# Editing a nanobody against RecO

The surface that this nanobody covers on RecO, a DNA repair protein from Bacillota, is largely helical, with exposed hydrophobic side chains bordered by polar and charged ones.

Target sequence: MAELEFKRPYIEVTAMVIGVQPIGEYDRRVVLLTRERGKISAFARGARRPNSQLVAATDLFVFGTFRLYAGRDSYTLVEASVQNYFPWFRTHIEASLEGQYFCEVLEYCTRENNDEAQLLLLLYQTLRALESEKFPSRLVRSVFELKTVVIEGEMREPNPQKYLPAVMAALHHIERSKIAKLYSFSLDEPAQKELAELAGRCMEFAFERHTFRSLEILEVMEV

Starting nanobody: QVQLQESGGGLVQPGGSLRLSCSASGSISGFFLLGWYRQALGKQRELVANIIGDDRKNYIDSVKGRFTISRDNAKNMVYLQMNSLKPEDTAVYFCNALEVLLTAGDEFPEYWGQGTQVTVSS

This is the structural model for those sequences.
């Protein structure tokens, strides 16, 4: 009698780690923002053991291809092929706080089984913009916030008479640009401040005044 | 787990000076934020000054030029030198420290002292 061969339900996703929670002494739960399956949560067995291949692969910001078991109610991480560890952020704590804020925003507004490929690309390019050091961190934050609101379909056009012409031009660039060309302009400090105020109001409206922990810390730094 | 203890408060006349000290029970060299807050009677606690990372210092407008925050990592101390004191500086002053632990599940451990009273009486 021939033995039936059953394939296990593996999936492969292109994703970034946007959340990490230690579980017990040796394990992690990670939140993946994926191109293929939206936001998913996965259990990473042994990810905190010294000799595990999953130790470095489950850190915040890690981008690559993840192989998962698709269980009834949860995913289990089996293997990762990392394309970018984003190691620069480990030695740049202020930039890491910005990156963590972006992860908190996207964890809040993304869903499983939704097409989140644009938000994944936005996050990747935003981390690259911070890493490049070509743009002030306040500008990167404002652009990310506004583009997220645009992608979510929650952008409401402000009164153009309340803002500098450069700020309105920046907003229209953000609304129209492909993500790959998003980070391609500069503003002077008064315009950066106005854009930041605009972005903050748009975020409050779009996300019902949700409180983001990393933003609270960033705001304390800006006395 | 780090414990913070303030000292150096007291009663002073307007125009006087005080130096507040904050002693930590462990190393402060890894803290991302070190700061001083104050709370006047019947008011909310407000930031006064902080140190971000190793050396960036911020002050609220009402104390700029009068107060100086500093740290001594070898002694695990944070200081607030307060000059040209005014009656509106009267408050309980609290030492604060915050860590950023990105590899430990994005924890932000925060520590507070018990407070020290500063009274500027005319």
């Amino acid at each position: 009698m021939a033995e039936l061969e059953f394939k296990r339900p593996y999936i492969e996703v292109t994703a970034m780690v946007i959340g990490v929670q230690p579980i017990g002494e040796y394990d992690r739960r990670v939140v993946l923002l994926t191109r293929e399956r939206g936001k998913i949560s996965a259990f990473a067995r042994g990810a905190r053991r010294p000799n595990s291949q999953l130790v470095a692969a489950t850190d915040l910001f890690v981008f690559g291809t993840f192989r998962l078991y698709a269980g009834r109610d949860s995913y289990t991480l089996v293997e990762a092929s990392v394309q970018n560890y984003f190691p620069w952020f480990r030695t740049h704590i202020e930039a890491s706080l910005e990156g963590q804020y972006f992860c908190e925003v996207l964890e809040y507004c993304t869903r499983e089984n939704n097409d989140e490929a644009q938000l994944l690309l936005l996050l990747y390019q935003t981390l690259r913009a911070l890493e490049s050091e070509k743009f002030p961190s306040r500008l990167v934050r404002s652009v990310f916030e506004l583009k997220t609101v645009v992608i979510e379909g929650e952008m409401r056009e402000p009164n153009p008479q309340k803002y500098l012409p450069a700020v309105m031009a920046a907003l229209h660039h953000i609304e129209r640009s492909k993500i790959a060309k998003l980070y391609s302009f500069s503003l002077d400090e008064p315009a950066q401040k106005e854009l930041a105020e605009l972005a903050g109001r748009c975020m409050e409206f779009a996300f019902e005044r949700h409180t983001f922990r990393s933003l609270e810390i960033l705001e304390v730094m800006e006395v | 787990q780090v414990q913070l203890q303030e000292s150096g408060g007291g009663l002073v006349q307007p125009g006087g000076s005080l130096r507040l000290s904050c002693s930590a029970s462990g190393s402060i060299s890894g803290f991302f934020l070190l700061g001083w807050y104050r709370q006047a009677l019947g008011k909310q606690r407000e930031l006064v000054a902080n140190i971000i990372g190793d050396d960036r210092k911020n002050y609220i407008d009402s104390v700029k030029g009068r107060f100086t925050i500093s740290r001594d990592n070898a002694k695990n101390m944070v200081y607030l030198q307060m000059n040209s004191l005014k009656p509106e500086d009267t408050a309980v002053y609290f030492c604060n420290a915050l860590e950023v632990l990105l590899t430990a599940g994005d924890e932000f451990p925060e520590y507070w002292g018990q407070g020290t009273q500063v009274t500027v009486s005319s």

Numbering runs sequentially along each chain, without an antibody scheme. All structures and outcomes here are computed, so experiments might tell a different story.

## Round 1: I52P

The binder's I52, in CDR2, rests against the target's M221. What does proline do here?

It gives a predicted loss, and the variant cannot be placed reliably on RecO. Proline may distort the backbone while offering M221 less surface. I52 stays.

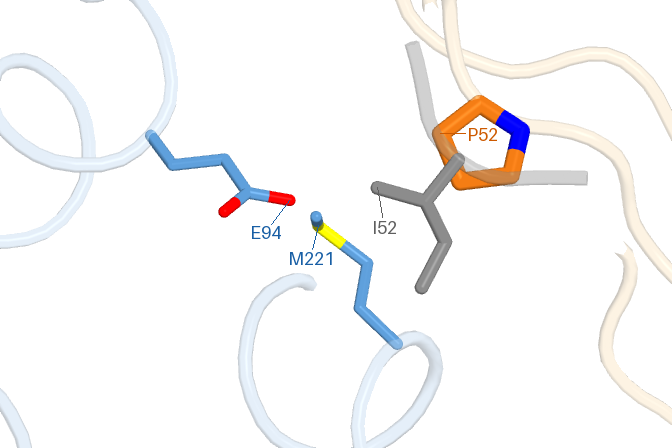
I52P, with the old side chain in gray, the new one in orange and target residues E94 and M221 in blue. Each close-up shows one of several predicted models, with close polar atoms joined by dashes; the text follows the consensus of the predictions, so the two can differ.

## Round 2: L102Q

In the binder's CDR3, L102 only grazes the target's S96. How does polar glutamine compare?

The variant is a poorer predicted binder, with no dependable binding geometry. Leucine's marginal contact does not explain the result.

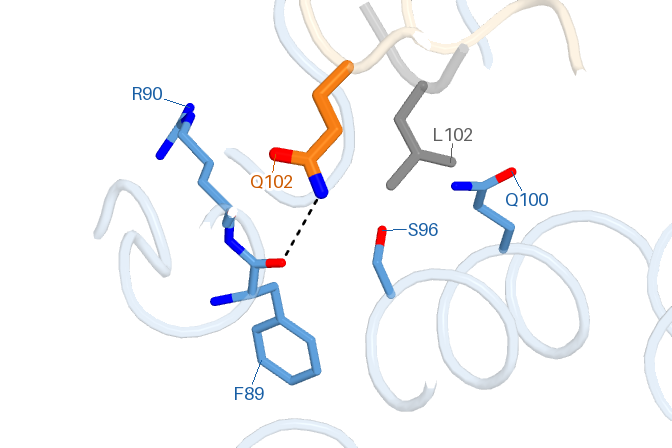
L102Q with target residues F89, R90, S96 and Q100.

## Round 3: L102D

What if the same leucine, brushing the target's S96, becomes a negatively charged aspartate?

This edit is also predicted to impair binding, and the complex is uncertain. The two polar replacements together suggest that hydrophobic character matters here, so L102 remains.

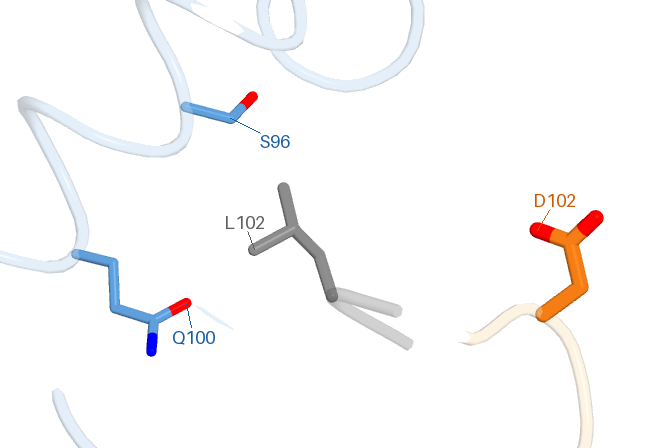
L102D laid onto the earlier design's pose, beside target residues S96 and Q100.

## Round 4: V100L

The binder's V100, in CDR3, meets the target's hydrophobic I93 and L97. How does the longer leucine fare?

It underperforms in silico and yields no trustworthy placement. Since both residues are hydrophobic, valine's compact, branched shape may be what suits this spot.

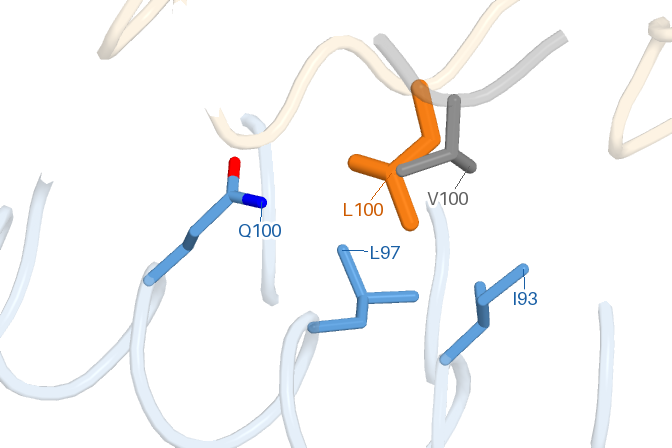
V100L with target residues I93, L97 and Q100.

## Round 5: N58M

N58 in the binder's CDR2 forms a hydrogen bond to the backbone of the target's M221. What follows a change to methionine?

A predicted loss follows, with the binding mode unresolved. Methionine lacks asparagine's amide, so giving up that bond is a likely cause.

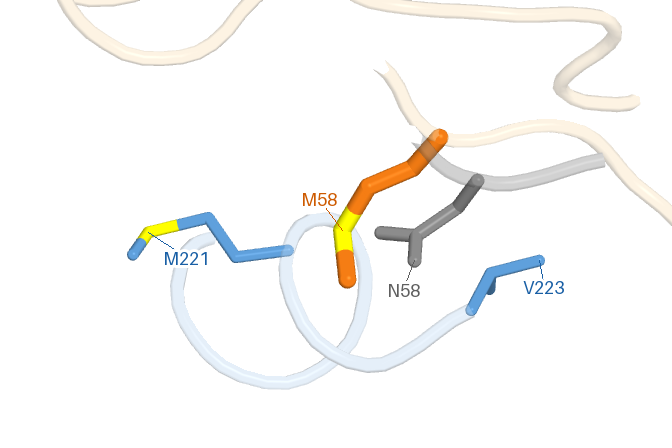
N58M with target residues M221 and V223.

## Round 6: F32I

The binder's F32, in CDR1, lies against the target's I93, E94, L97 and M221. What happens with isoleucine?

The variant is a poorer predicted binder and cannot be positioned with confidence. A smaller, branched side chain probably covers this patch less well than a flat ring. The starting nanobody is still the best design so far.

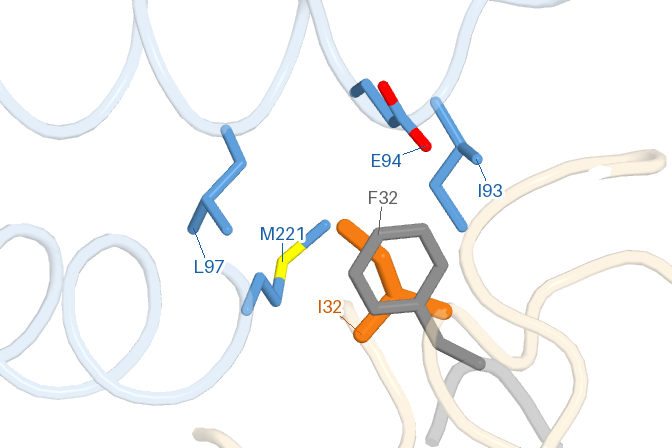
F32I with target residues I93, E94, L97 and M221.

## Round 7: F108Y

F108 in the binder's CDR3 touches the target's L97, Q100, R213 and I217. What difference does tyrosine's hydroxyl make?

The edit is predicted to improve binding. Y108 keeps contact with L97, R213 and I217, leaves Q100 and forms a hydrogen bond to the target's S214. Adding a polar link to this helix while preserving hydrophobic contact plausibly explains the gain. F108Y is carried forward.

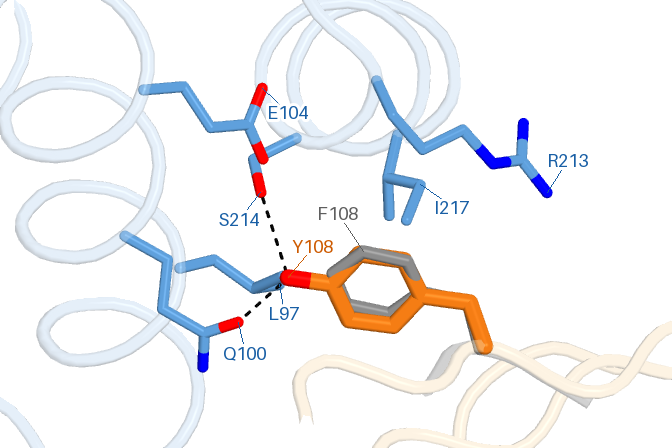
F108Y with target residues L97, Q100, R213, S214 and I217.

## Round 8: F32I alongside Y108

The binder's F32, whose ring meets the target's I93, E94, L97 and M221, again becomes isoleucine. How does this edit fare with Y108 present?

It brings a large predicted loss against the best design so far, again without a reliable complex. The ring seems to matter in both backgrounds, and F32 stays.

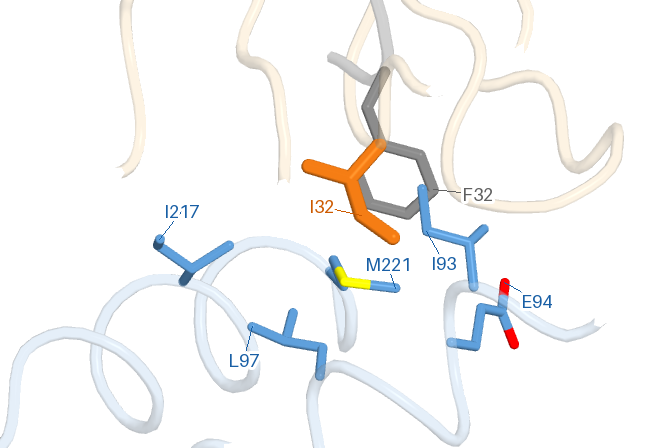
F32I with target residues I93, E94, L97, I217 and M221.

## Round 9: R56Y

R56 in the binder's CDR2 makes a salt bridge with the target's E94. What comes of swapping it for tyrosine?

The result is a far poorer predicted binder whose position on RecO is unclear. Neutral tyrosine cannot pair with glutamate's charge, which probably accounts for the loss.

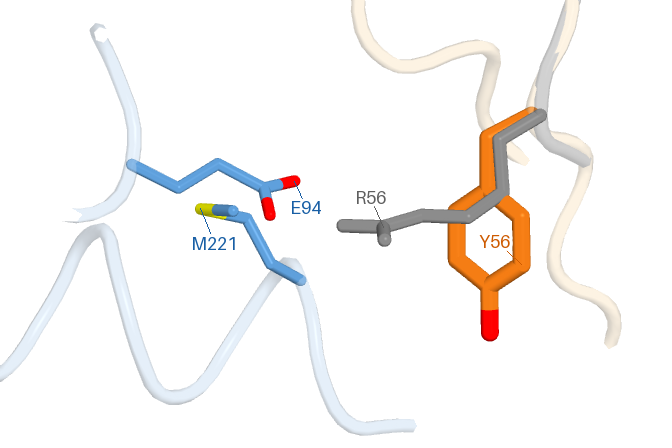
R56Y laid onto the earlier design's pose, beside target residues E94 and M221.

## Round 10: Y108M

The binder's Y108 contacts the target's L97, R213 and I217 and hydrogen-bonds to S214. How does flexible methionine compare?

Predicted binding is essentially unchanged. M108 touches the target's Q100, R213 and I217, and its backbone hydrogen-bonds to R213. Elsewhere, binder D106 gains contact with target L60, while binder V100 loses target L97. These changes may offset each other, so neither the ring nor the S214 bond appears indispensable. The best design so far keeps Y108.

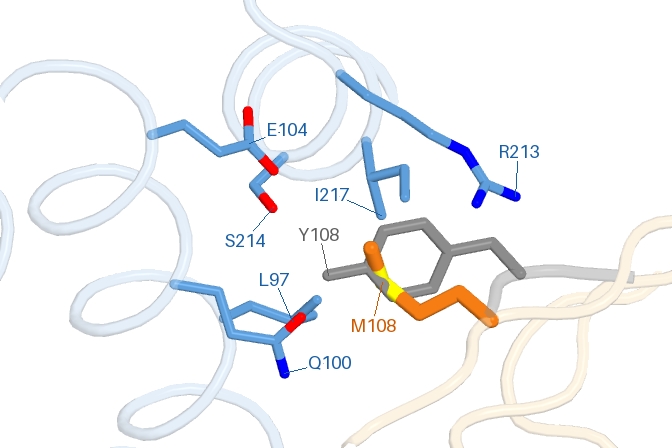
Y108M with target residues L97, Q100, R213, S214 and I217.

## Round 11: F32Y

What happens when the binder's F32, set against the target's I93, E94, L97 and M221, becomes tyrosine?

The predicted gain is large. Y32 retains I93, E94 and M221, gives up L97 and adds a hydrogen bond to E94. Binder L33 now reaches M221, though binder V100 loses L97. In CDR3, the backbone of T103 bonds to the target's R90, and that of A104 to the backbone of the target's L60.

Tyrosine probably suits this site because it keeps the ring that isoleucine lacks and gives E94 a polar partner, although the new loop contacts may contribute too. F32Y joins F108Y in the best design so far.

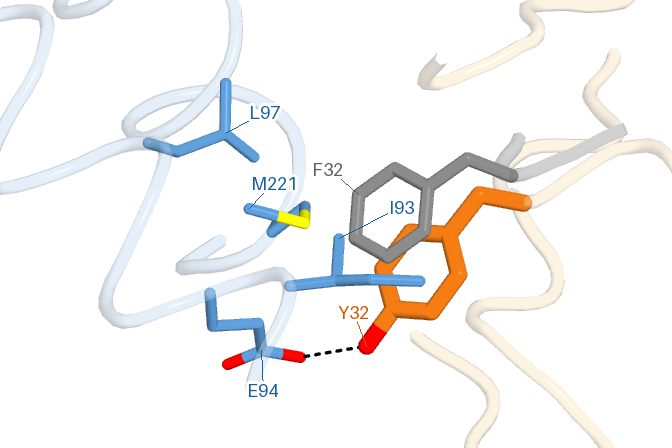
F32Y with target residues I93, E94, L97 and M221.

## Round 12: G105W

G105 in the binder's CDR3 makes only faint contact with the target's V20. What does tryptophan do in its place?

It is predicted to impair binding severely. W105 lies against the target's V20, Q21 and P22, and binder L101 and Y108 gain hydrogen bonds to target Q100. However, binder L47 loses target V220, while the target's R90 loses its packing against binder L102 and its bond to binder T103. The bulky ring may force the loop into a less favorable shape, at a cost that the new contacts cannot repay. G105 stays.

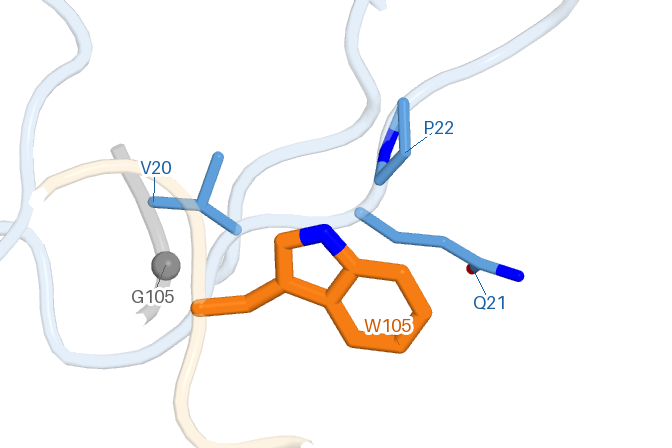
G105W with target residues V20, Q21 and P22.

## Round 13: D106N

The binder's D106, in CDR3, has a salt bridge with the target's R90 and a hydrogen bond to S96. How does neutral asparagine fare?

It outperforms aspartate in silico. N106 hydrogen-bonds to both R90 and S96 and touches the target's L60. An amide may cost less to shield from water than a charged carboxylate, while still engaging the same partners. D106N is carried forward.

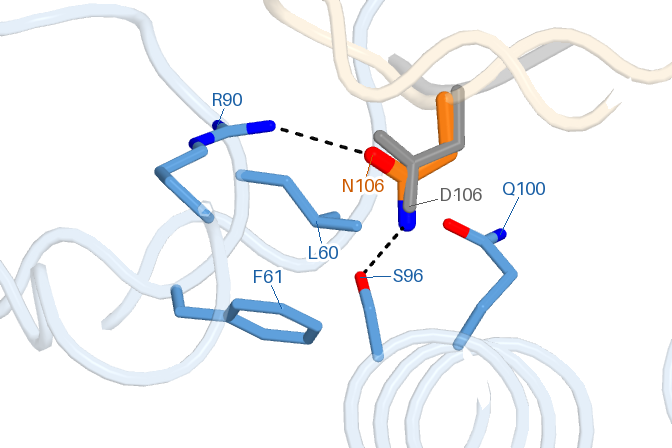
D106N with target residues L60, F61, R90, S96 and Q100.

## Round 14: Y108W

The binder's Y108 now sits against the target's L97, Q100 and I217, still bonded to S214. What is the effect of tryptophan's larger ring?

The variant is a poorer predicted binder. W108 spreads over the target's I93, L97, I217 and M221 and trades the S214 bond for one to Q100, while its backbone bonds to R213. The backbone of binder N106 also bonds to Q100. Yet binder E110 loses its salt bridge with R213, and binder L102 and A104 lose target I93 and D59, respectively. The extra bulk probably displaces other parts of CDR3, and Y108 is retained.

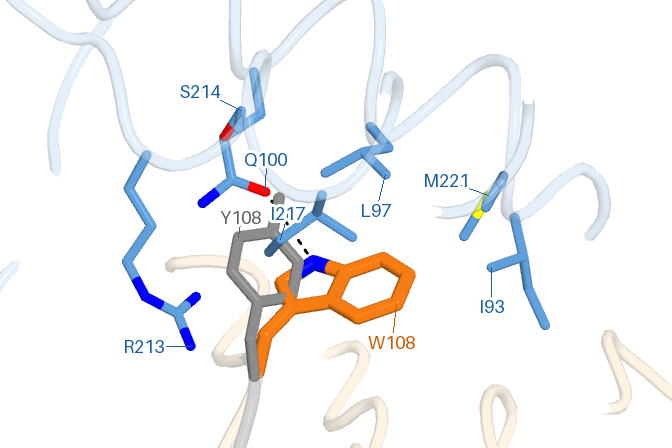
Y108W with target residues I93, L97, Q100, R213, S214, I217 and M221.

## Round 15: A104N

A104 in the binder's CDR3 touches the target's D59, and its backbone hydrogen-bonds to the target's R90 and L60. What does asparagine bring?

It brings a predicted loss. N104 bonds to the target's R28 and binder N106 gains contact with target Q100, but alanine's contacts disappear. The new side-chain bond seems a poor exchange for that backbone anchoring, and A104 stays.

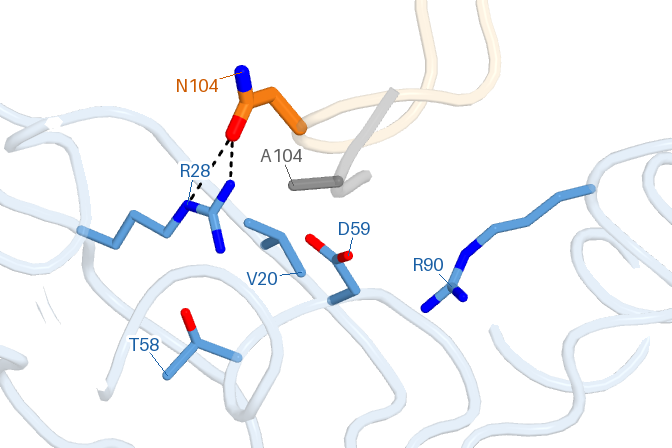
A104N with target residues V20, R28, T58, D59 and R90.

## The final design: F32Y, D106N and F108Y

The best design overall combines these edits. It is a far better predicted binder than the starting nanobody, and its interface is modelled with confidence.

Final sequence: QVQLQESGGGLVQPGGSLRLSCSASGSISGFYLLGWYRQALGKQRELVANIIGDDRKNYIDSVKGRFTISRDNAKNMVYLQMNSLKPEDTAVYFCNALEVLLTAGNEYPEYWGQGTQVTVSS

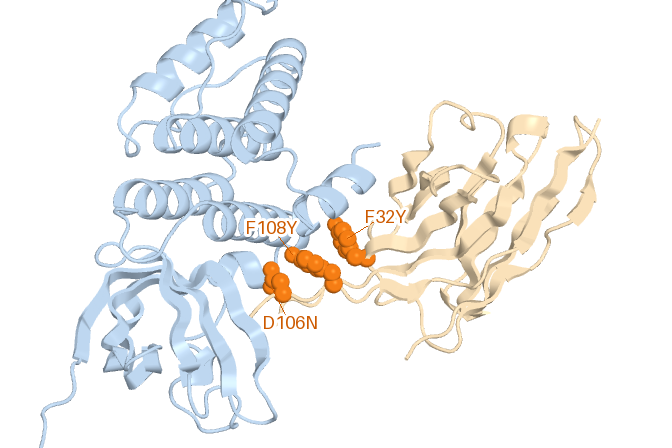
The final complex, with RecO in pale blue, the binder in pale orange and side chains that differ from the start as orange spheres.

## What RecO wants from a binder

The predictions favor covering the target's hydrophobic I93, L97, I217 and M221 while bonding to their polar neighbors. Tyrosine does both at binder position 32, reaching the target's E94, and at position 108, reaching S214. Methionine does about as well at 108, but tryptophan appears too large.

In CDR2, they favor keeping hydrophobic I52, positively charged R56 opposite the target's E94, and the N58 amide against the target's backbone. In CDR3, they favor compact V100, hydrophobic L102, small residues at 104 and 105, and a neutral amide at 106, with the loop's backbone bonded to the target's R90 and L60.

The edits to avoid, by these predictions, are isoleucine at 32, proline at 52, removal of the charge at 56 or the amide at 58, polar residues at 102, and added bulk in CDR3 that makes new contacts at the expense of existing ones.